# Mutating an antibody Fv against an acyl carrier protein

The target was an acyl carrier protein from Flavobacteriaceae, one of a family of small proteins that carry growing acyl chains. The site was mostly helical, mixing acidic and hydrophobic side chains with a few loop residues.

Target sequence: METEERYQKLKEIIKIYLPEDVSILEVTNESHFINELNINSANLVDIVLDVEDAFDITLENEDMDQMLTVNDALQIIQNKLDAK

Starting Fv: VH: EVQLVESGPGLVKPSETLSLTCTVSRFKISDFVFTWIRQPPGKGLEWIGGIYGSGSTFYSSWAKSRVTISVDTSKNQFSLKLSSVTAADTAVYYCARFYSGGYGGPTTRLLWGQGTLVTVSS VL: DIQMTQSPSSLSASVGDRVTITCQSIKSYSDFRVGWYQQKPGKAPKLLIYEDDILKSGVPSRFSGSGSGTDFTLTISSLQPEDFATYYCAGKLSSSPPWTFGQGTKVEIK

Structure prediction before any mutation:
């Protein structure tokens, strides 16, 4: 899966959980889910579940703990796709 | 993977209490809102009630008099007790969790358990 | 409790037909939200559409949701063989967990 395709799929998932005052246009690879996008820990769990479903992968607890930024998520997704 | 699993007796005698437990994995129940739904054989879905992970409950009007929903955060479980059962309470029982929206509250999207049949019979 | 009416209770249709199912709340709410679920025998309900019109990832684009106020609609633009099932609307006020289901619509092959 190409880097841009992964990014667009992840952004479509993130958009669902963004607060009304945060635009998907403001999201970058460096955006922090909690600190910058105001995505709470419960919503982050839901993002993880949607990522697993969309990419047909399984995330470990360690992966979830390291998922702080959009780029972190992209790297974790790529690592899990490569391990298939 | 299965994140919500219903467990409990599949057969309950009339007038007794139906008791079910939903075991939650991969996330802490204290962070979420949960619900119980049932479906009698050949009939539609019926909402029973639910619980916040903090312990605050909410019930359908019919459930208020007969149903107690509770949470055990140490076991990561929530439960349903339905008193004074009759044959009309025979159903598949589902536990479920609400997905949250960007506003932080529960949406119309549920994460469902697989369901468990409970039969009320002499 | 929130009260909803789902119609029709059943319908017969052919592959390729456009199918419309409606849900209507008894009262007008400014913040009412609807979800649509598909159920096949022996299975838990499967989400199609939530928050009125958001298509769940992986659900075919022939499914769509619309509506506001008291009237909400699920549309299947071109019915496929795998779409013969029972459909339920679910409703709630936004951010408030109390929930209701419509009575269901059985979509059968003609």
């Amino acid at each position: 899966m190409e880097t841009e395709e992964r990014y667009q799929k992840l952004k479509e998932i993130i958009k669902i959980y963004l607060p009304e005052d945060v635009s998907i246009l403001e999201v970058t690879n460096e955006s922090h889910f909690i600190n910058e996008l105001n995505i709470n820990s419960a919503n982050l769990v839901d993002i993880v579940l949607d990522v697993e479903d969309a990419f047909d992968i399984t995330l470990e607890n360690e992966d979830m703990d390291q998922m702080l930024t959009v780029n972190d998520a992209l790297q974790i997704i790529q690592n899990k796709l490569d391990a298939k | 993977e299965v994140q919500l699993v219903e467990s409990g007796p599949g057969l309950v005698k009339p007038s007794e209490t139906l008791s079910l437990t939903c075991t939650v994995s991969r996330f802490k129940i204290s962070d979420f809102v949960f619900t119980w739904i049932r479906q009698p054989p050949g009939k539609g879905l019926e909402w029973i009630g639910g619980i916040y992970g903090s312990g605050s409950t909410f019930y359908s009007s019919w459930a208020k008099s007969r149903v107690t929903i509770s949470v055990d955060t140490s076991k990561n479980q929530f439960s349903l007790k339905l008193s004074s059962v009759t044959a009309a309470d025979t159903a598949v029982y589902y536990c479920a969790r609400f997905y949250s929206g960007g506003y932080g509250g529960p949406t119309t999207r549920l994460l469902w358990g697989q369901g468990t049949l409970v039969t009320v019979s002499s | 409790d929130i009260q909803m009416t789902q119609s029709p209770s059943s319908l017969s249709a052919s592959v390729g037909d456009r199918v419309t199912i409606t849900c209507q709340s008894i009262k007008s709410y400014s913040d009412f939200r609807v979800g649509w679920y598909q159920q096949k025998p022996g299975k838990a309900p499967k989400l199609l559409i939530y928050e009125d019109d958001i298509l769940k990832s992986g659900v075919p684009s022939r499914f769509s949701g619309s509506g506001s106020g008291t009237d909400f609609t699920l549309t299947i633009s071109s019915l496929q063989p795998e779409d013969f099932a029972t459909y339920y609307c679910a409703g709630k006020l936004s951010s408030s967990p109390p929930w209701t289901f419509g009575q269901g619509t059985k979509v059968e092959i003609k």

All structures and binding effects here were computed, not measured. Numbering runs sequentially along each chain; binder residues are marked VH or VL, and unmarked residues belong to the target. Each trial modified the reference, meaning the best design so far, initially the starting Fv.

## Trial 1: VH Phe32 to Val, Gly102 to Tyr

Valine went in place of VH Phe32, which packed against Ala42 and Val45, and tyrosine in place of VH Gly102, which grazed Ile16 through Pro19 and Asn43. This variant was predicted to bind far more weakly than the reference. No reliable pose emerged; lost aromatic packing or crowding by tyrosine could have been responsible.

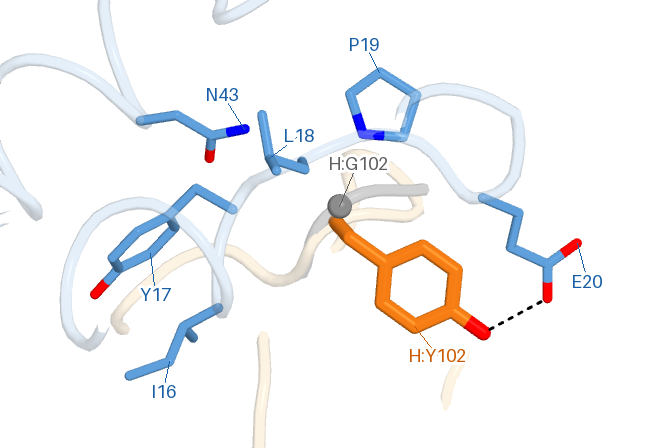
Tyrosine in place of VH Gly102 near Ile16, Tyr17 and Pro19, with the old side chain gray, the new orange and target residues blue. In every panel, a dashed line is a polar contact in that particular model; the description keeps to bonds found in a majority of the models.

## Trial 2: VH Phe27 to Thr, Arg109 to Pro; VL Ser57 to Leu

Threonine replaced VH Phe27, which lay against Val45; proline replaced VH Arg109, salt-bridged to Asp50; and leucine replaced VL Ser57, which brushed Asp53. With these in place, modelled engagement was much worse. The complex could not be placed confidently, plausibly because a hydrophobic contact and a charge pair were removed together.

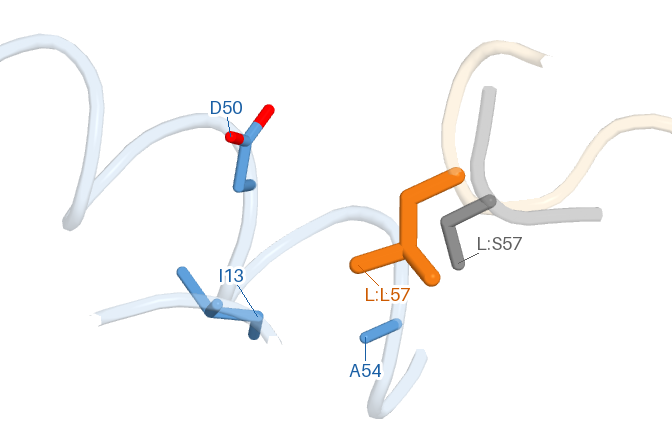
Leucine in place of VL Ser57, with Ile13, Asp50 and Ala54.

## Trial 3: VH Leu111 to Lys

Lysine in place of VH Leu111, which only skimmed Leu49, left the predicted hold far looser. No dependable pose remained. Even on this acidic target, a positive charge was apparently unwelcome in that hydrophobic setting.

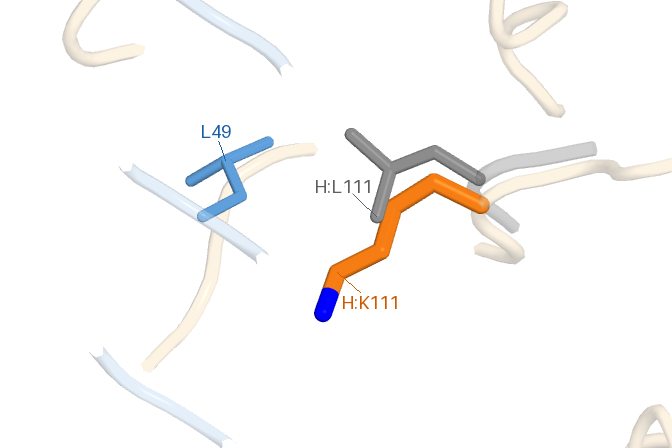
Lysine in place of VH Leu111, beside Leu49.

## Trial 4: VH Asp31 to Thr, Gly102 to Val

Threonine replaced VH Asp31, in slight contact with Ala42, and valine replaced VH Gly102, near Ile16 through Pro19. The pair was predicted to weaken binding. VH Thr31 made no lasting contact, while VH Val102 packed on Tyr17 and Pro19 and hydrogen-bonded through its backbone to Asn40. VH Gln3 also gained packing on Leu49, so the contacts did not explain the loss.

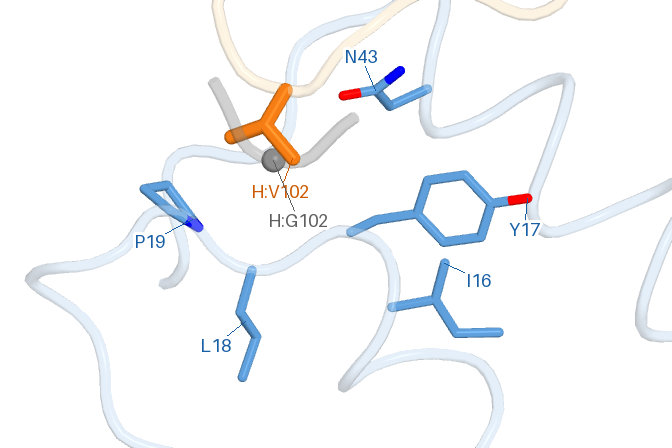
Valine in place of VH Gly102, near Tyr17, Pro19 and Asn43.

## Trial 5: VH Arg26 to Tyr; VL Tyr50 to Arg

VH Arg26, which salt-bridged Glu52 and hydrogen-bonded to the Leu59 backbone, became tyrosine; VL Tyr50, grazing Ile16, became arginine. The variant was a weaker binder in the calculations, without a trustworthy pose. Either the lost charge pair or the new charge beside Ile16 might have hurt.

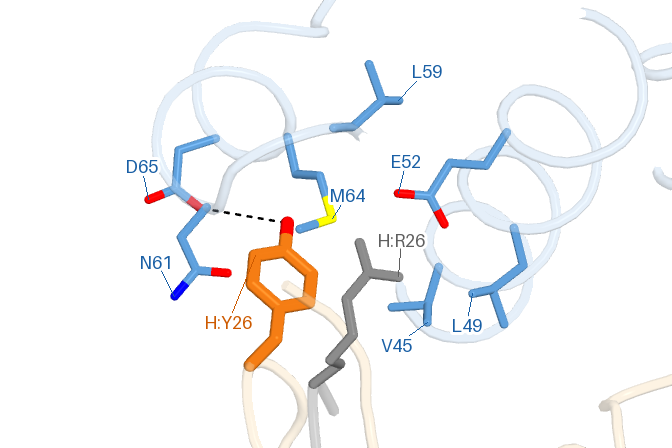
Tyrosine in place of VH Arg26, near Glu52 and Leu59.

## Trial 6: VH Phe27 to Tyr, Tyr99 to Ile, Leu111 to Ser

Tyrosine replaced VH Phe27 on Val45, isoleucine replaced VH Tyr99 against Asp46, and serine replaced VH Leu111 at the edge of Leu49. Predicted engagement was far worse. The pose was unresolved, perhaps because packing along one helix was disturbed in several places.

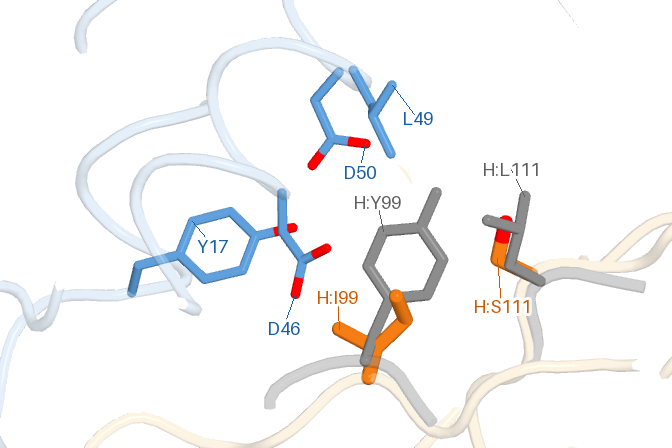
Isoleucine in place of VH Tyr99 and serine in place of VH Leu111, near Asp46 and Leu49.

## Trial 7: VH Phe98 to Asp; VL Asp52 to Ser

Aspartate went in place of VH Phe98 and serine in place of VL Asp52; neither original touched the target consistently. The modelled hold became much looser, with no convincing pose. Direct contacts offered no explanation, though the loops may have been unsettled.

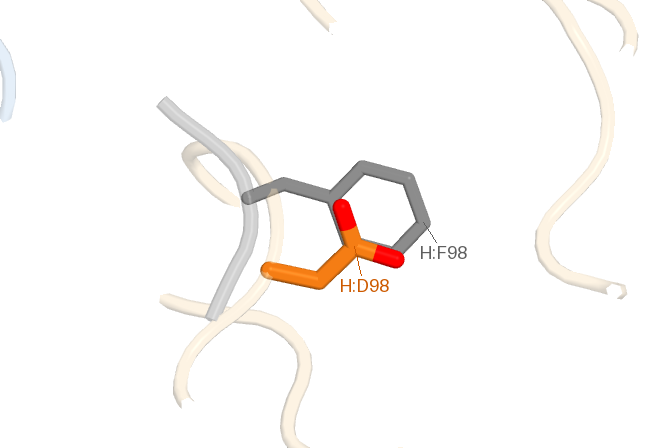
Aspartate in place of VH Phe98, with no target residue close enough to draw.

## Trial 8: VH Arg26 to Gly, Arg97 to Tyr

Glycine replaced VH Arg26, partner of Glu52 and Leu59, and tyrosine replaced VH Arg97, salt-bridged to Asp46. Binding was predicted to weaken. The pose was uncertain, consistent with stripping positive charges from opposite the carboxylates.

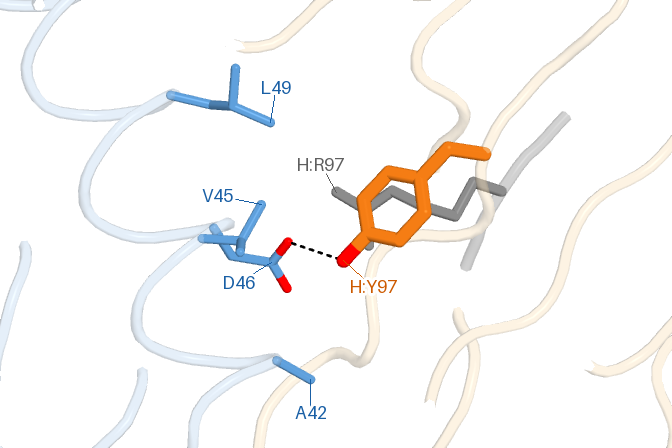
Tyrosine in place of VH Arg97, near Val45, Asp46 and Leu49.

## Trial 9: VH Arg26 to Tyr, Gly102 to Tyr

Tyrosines replaced both VH Arg26, at Glu52 and Leu59, and VH Gly102, beside Ile16 through Pro19. This too was a weaker predicted binder, lacking a reliable pose. Each mutation had already appeared in a losing combination, but neither was tested alone.

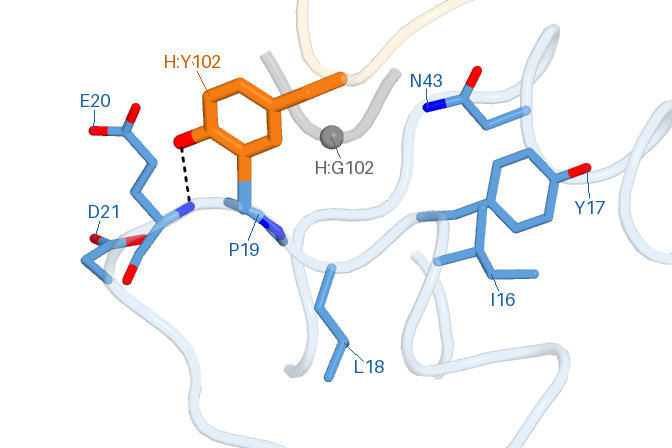
Tyrosine in place of VH Gly102, near Tyr17, Pro19 and Glu20.

## Trial 10: VH Phe34 to Tyr; VL Tyr50 to Trp

Tyrosine went in place of VH Phe34, which had no persistent target contact, and tryptophan in place of framework residue VL Tyr50, which grazed Ile16. The target was engaged better in the model, and this became the reference. VH Tyr34 stayed off the target, while VL Trp50 packed against Ile16. The larger ring probably covered that hydrophobic side chain better, although its effect was not isolated.

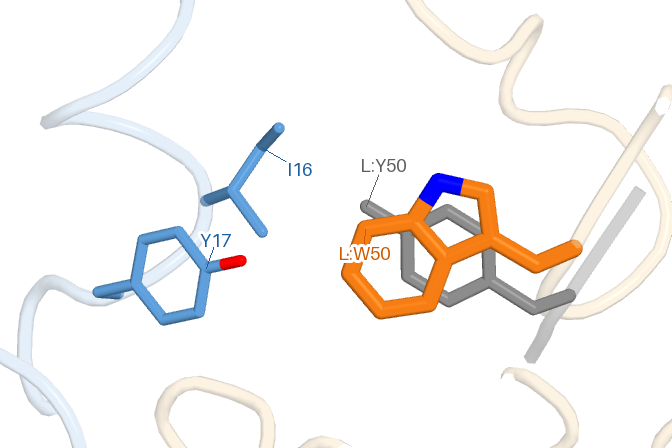
Tryptophan in place of VL Tyr50, beside Ile16 and Tyr17.

## Trial 11: VH Phe58 to Tyr, Gly101 to Gln, Tyr103 to Ser

Tyrosine replaced VH Phe58 and serine replaced VH Tyr103, neither steadily touching the target, while glutamine replaced VH Gly101, which brushed Ile16 and Asn43. The predicted hold loosened. VH Tyr58 remained out of contact and VH Ser103 grazed Asn40. New hydrogen bonds, from VH Gln101 to the Ile16 backbone and from the VH Gly102 backbone to Asn43, left the decline unexplained.

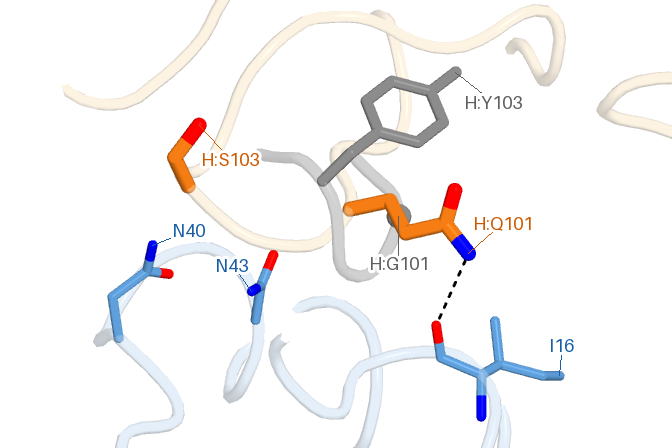
Glutamine in place of VH Gly101 and serine in place of VH Tyr103, with Ile16, Asn40 and Asn43.

## Trial 12: VH Phe58 to Tyr, Gly101 to Gln, Thr107 to Ser

The same mutations of VH Phe58 and VH Gly101 came with serine in place of VH Thr107, which had no steady contact. This set was predicted to strengthen binding and became the reference. VH Gln101 only brushed Ile16, Tyr17 and Asn43, and the other mutated residues stayed clear. However, VH Ser100 gained hydrogen bonds to Asn43 and Asp46, and VH Arg109 to Tyr17, suggesting a better-seated CDR-H3. The contrast with trial 11 pointed to keeping VH Tyr103, introducing VH Ser107, or both.

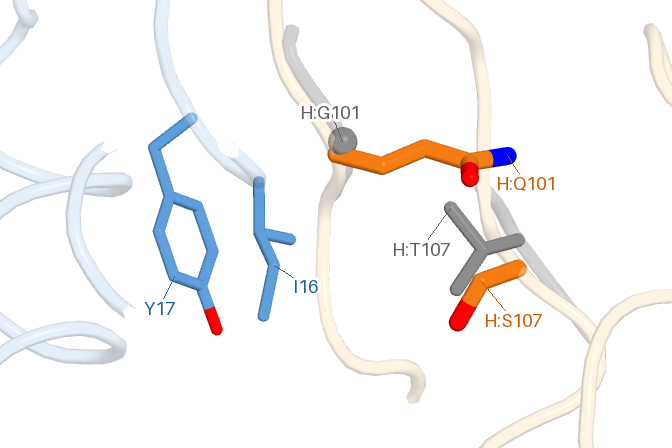
Glutamine in place of VH Gly101 and serine in place of VH Thr107, with Ile16 and Tyr17.

## Trial 13: VH Arg26 to Lys, Tyr99 to Pro

Lysine replaced VH Arg26, still bonded to Glu52 and Leu59, and proline replaced VH Tyr99, now packed against Asp46 and Leu49. The variant was a far weaker predicted binder, with no credible pose. Lysine kept the charge but lacked arginine's hydrogen-bonding geometry, while proline removed a ring's broad packing surface; either could have mattered.

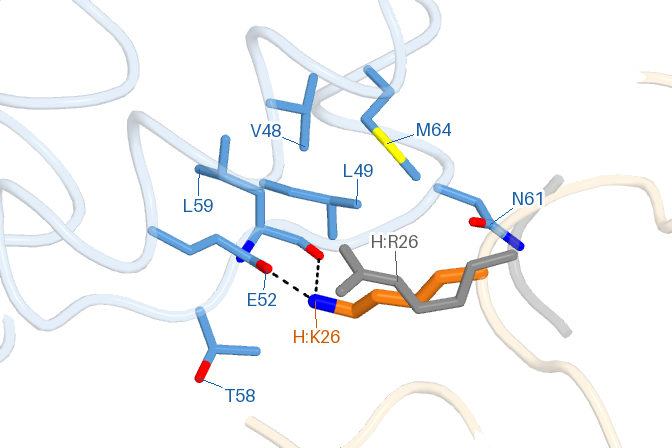
Lysine in place of VH Arg26, near Glu52 and Leu59.

## Trial 14: VH Tyr103 to Arg, Leu111 to Phe

Arginine replaced VH Tyr103, by now resting on Pro19, and phenylalanine replaced VH Leu111, still skimming Leu49. Computed engagement was much worse. VH Arg103 packed against and salt-bridged Glu20, and VH Phe111 packed on Leu49, but VH Arg109 lost its hydrogen bond to Tyr17. These attractive new contacts may have come at the price of displacing the loop.

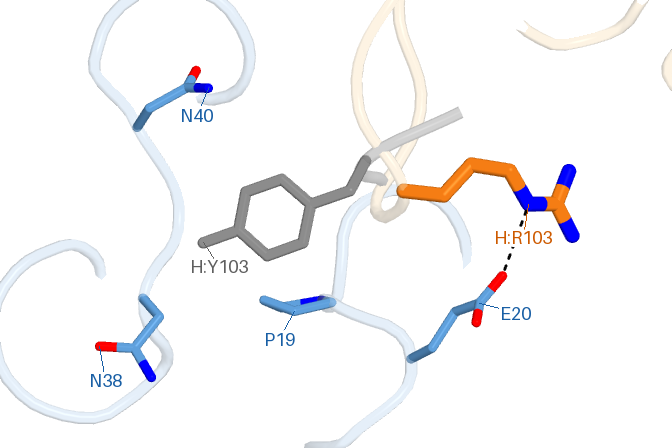
Arginine in place of VH Tyr103, near Pro19 and Glu20.

## Trial 15: VH Phe98 to Pro

Proline in place of VH Phe98, which made no steady target contact, tightened the predicted hold and was carried forward. The proline made none either. It may have stiffened CDR-H3 in a useful conformation, something the aspartate of trial 7 could not offer.

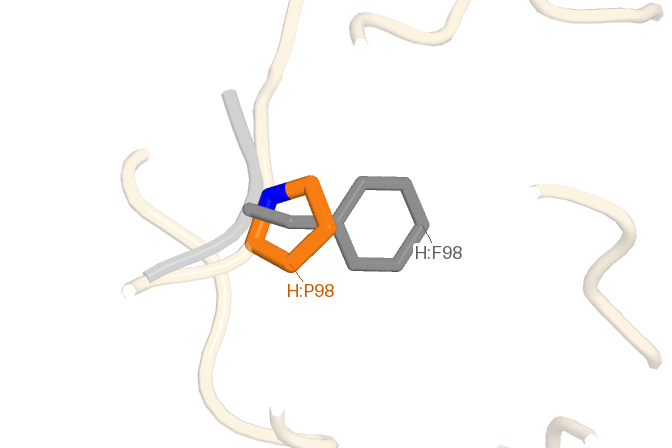
Proline in place of VH Phe98, with no target residue near enough to show.

## Trial 16: VH Phe32 to Ile, Tyr99 to Gly

Isoleucine replaced VH Phe32, packed on Ala42, Val45 and Asp46, and glycine replaced VH Tyr99, packed on Asp46 and Leu49. Binding was predicted to weaken greatly. VH Ile32 merely grazed Ala42, VH Gly99 barely reached Asp46, and VH Gly102 lost a backbone hydrogen bond with Ile16. New packing of VH Phe27 on Met64 apparently could not compensate for the missing rings.

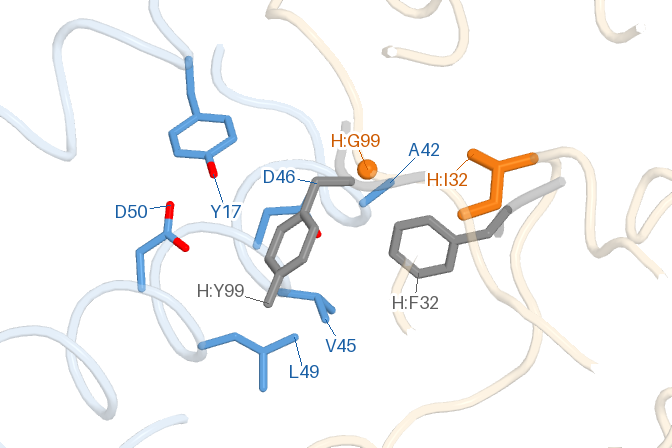
Glycine in place of VH Tyr99 and isoleucine in place of VH Phe32, near Ala42, Val45, Asp46 and Leu49.

## The resulting design and the target's preferences

The best design came from trial 15 and carried VH Tyr34, Tyr58, Pro98, Gln101 and Ser107 with VL Trp50. It was predicted to bind far better than the starting Fv, through a confidently modelled interface.

Final Fv: VH: EVQLVESGPGLVKPSETLSLTCTVSRFKISDFVYTWIRQPPGKGLEWIGGIYGSGSTYYSSWAKSRVTISVDTSKNQFSLKLSSVTAADTAVYYCARPYSQGYGGPSTRLLWGQGTLVTVSS VL: DIQMTQSPSSLSASVGDRVTITCQSIKSYSDFRVGWYQQKPGKAPKLLIWEDDILKSGVPSRFSGSGSGTDFTLTISSLQPEDFATYYCAGKLSSSPPWTFGQGTKVEIK

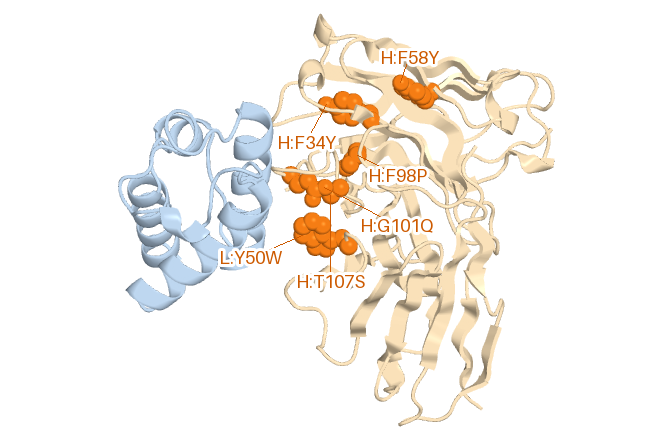
The final complex, target pale blue and binder pale orange, with side chains that differ from the start as orange spheres.

The predictions favored positive charges facing the helical carboxylates: VH Arg26 at Glu52, VH Arg97 at Asp46, VH Arg109 at Asp50 and VL Lys56 at Asp53. They favored aromatic packing alongside, with VH Phe27 on Val45, VH Phe32 on Ala42 and Val45, VH Tyr99 on Asp46 and Leu49, and VL Trp50 on Ile16.

In CDR-H3, the preferred design had proline at VH 98, serine at VH 100 bonding to Asn43 and Asp46, glycine at VH 102 bonding to the Ile16 backbone, and tyrosine at VH 103 against Glu20. Since most mutations came in groups, these individual preferences remained inferences. The predictions argued against removing the arginines, shrinking the interface aromatics, enlarging VH Gly102 or placing lysine at VH 111, and extra contacts alone did not guarantee a better design.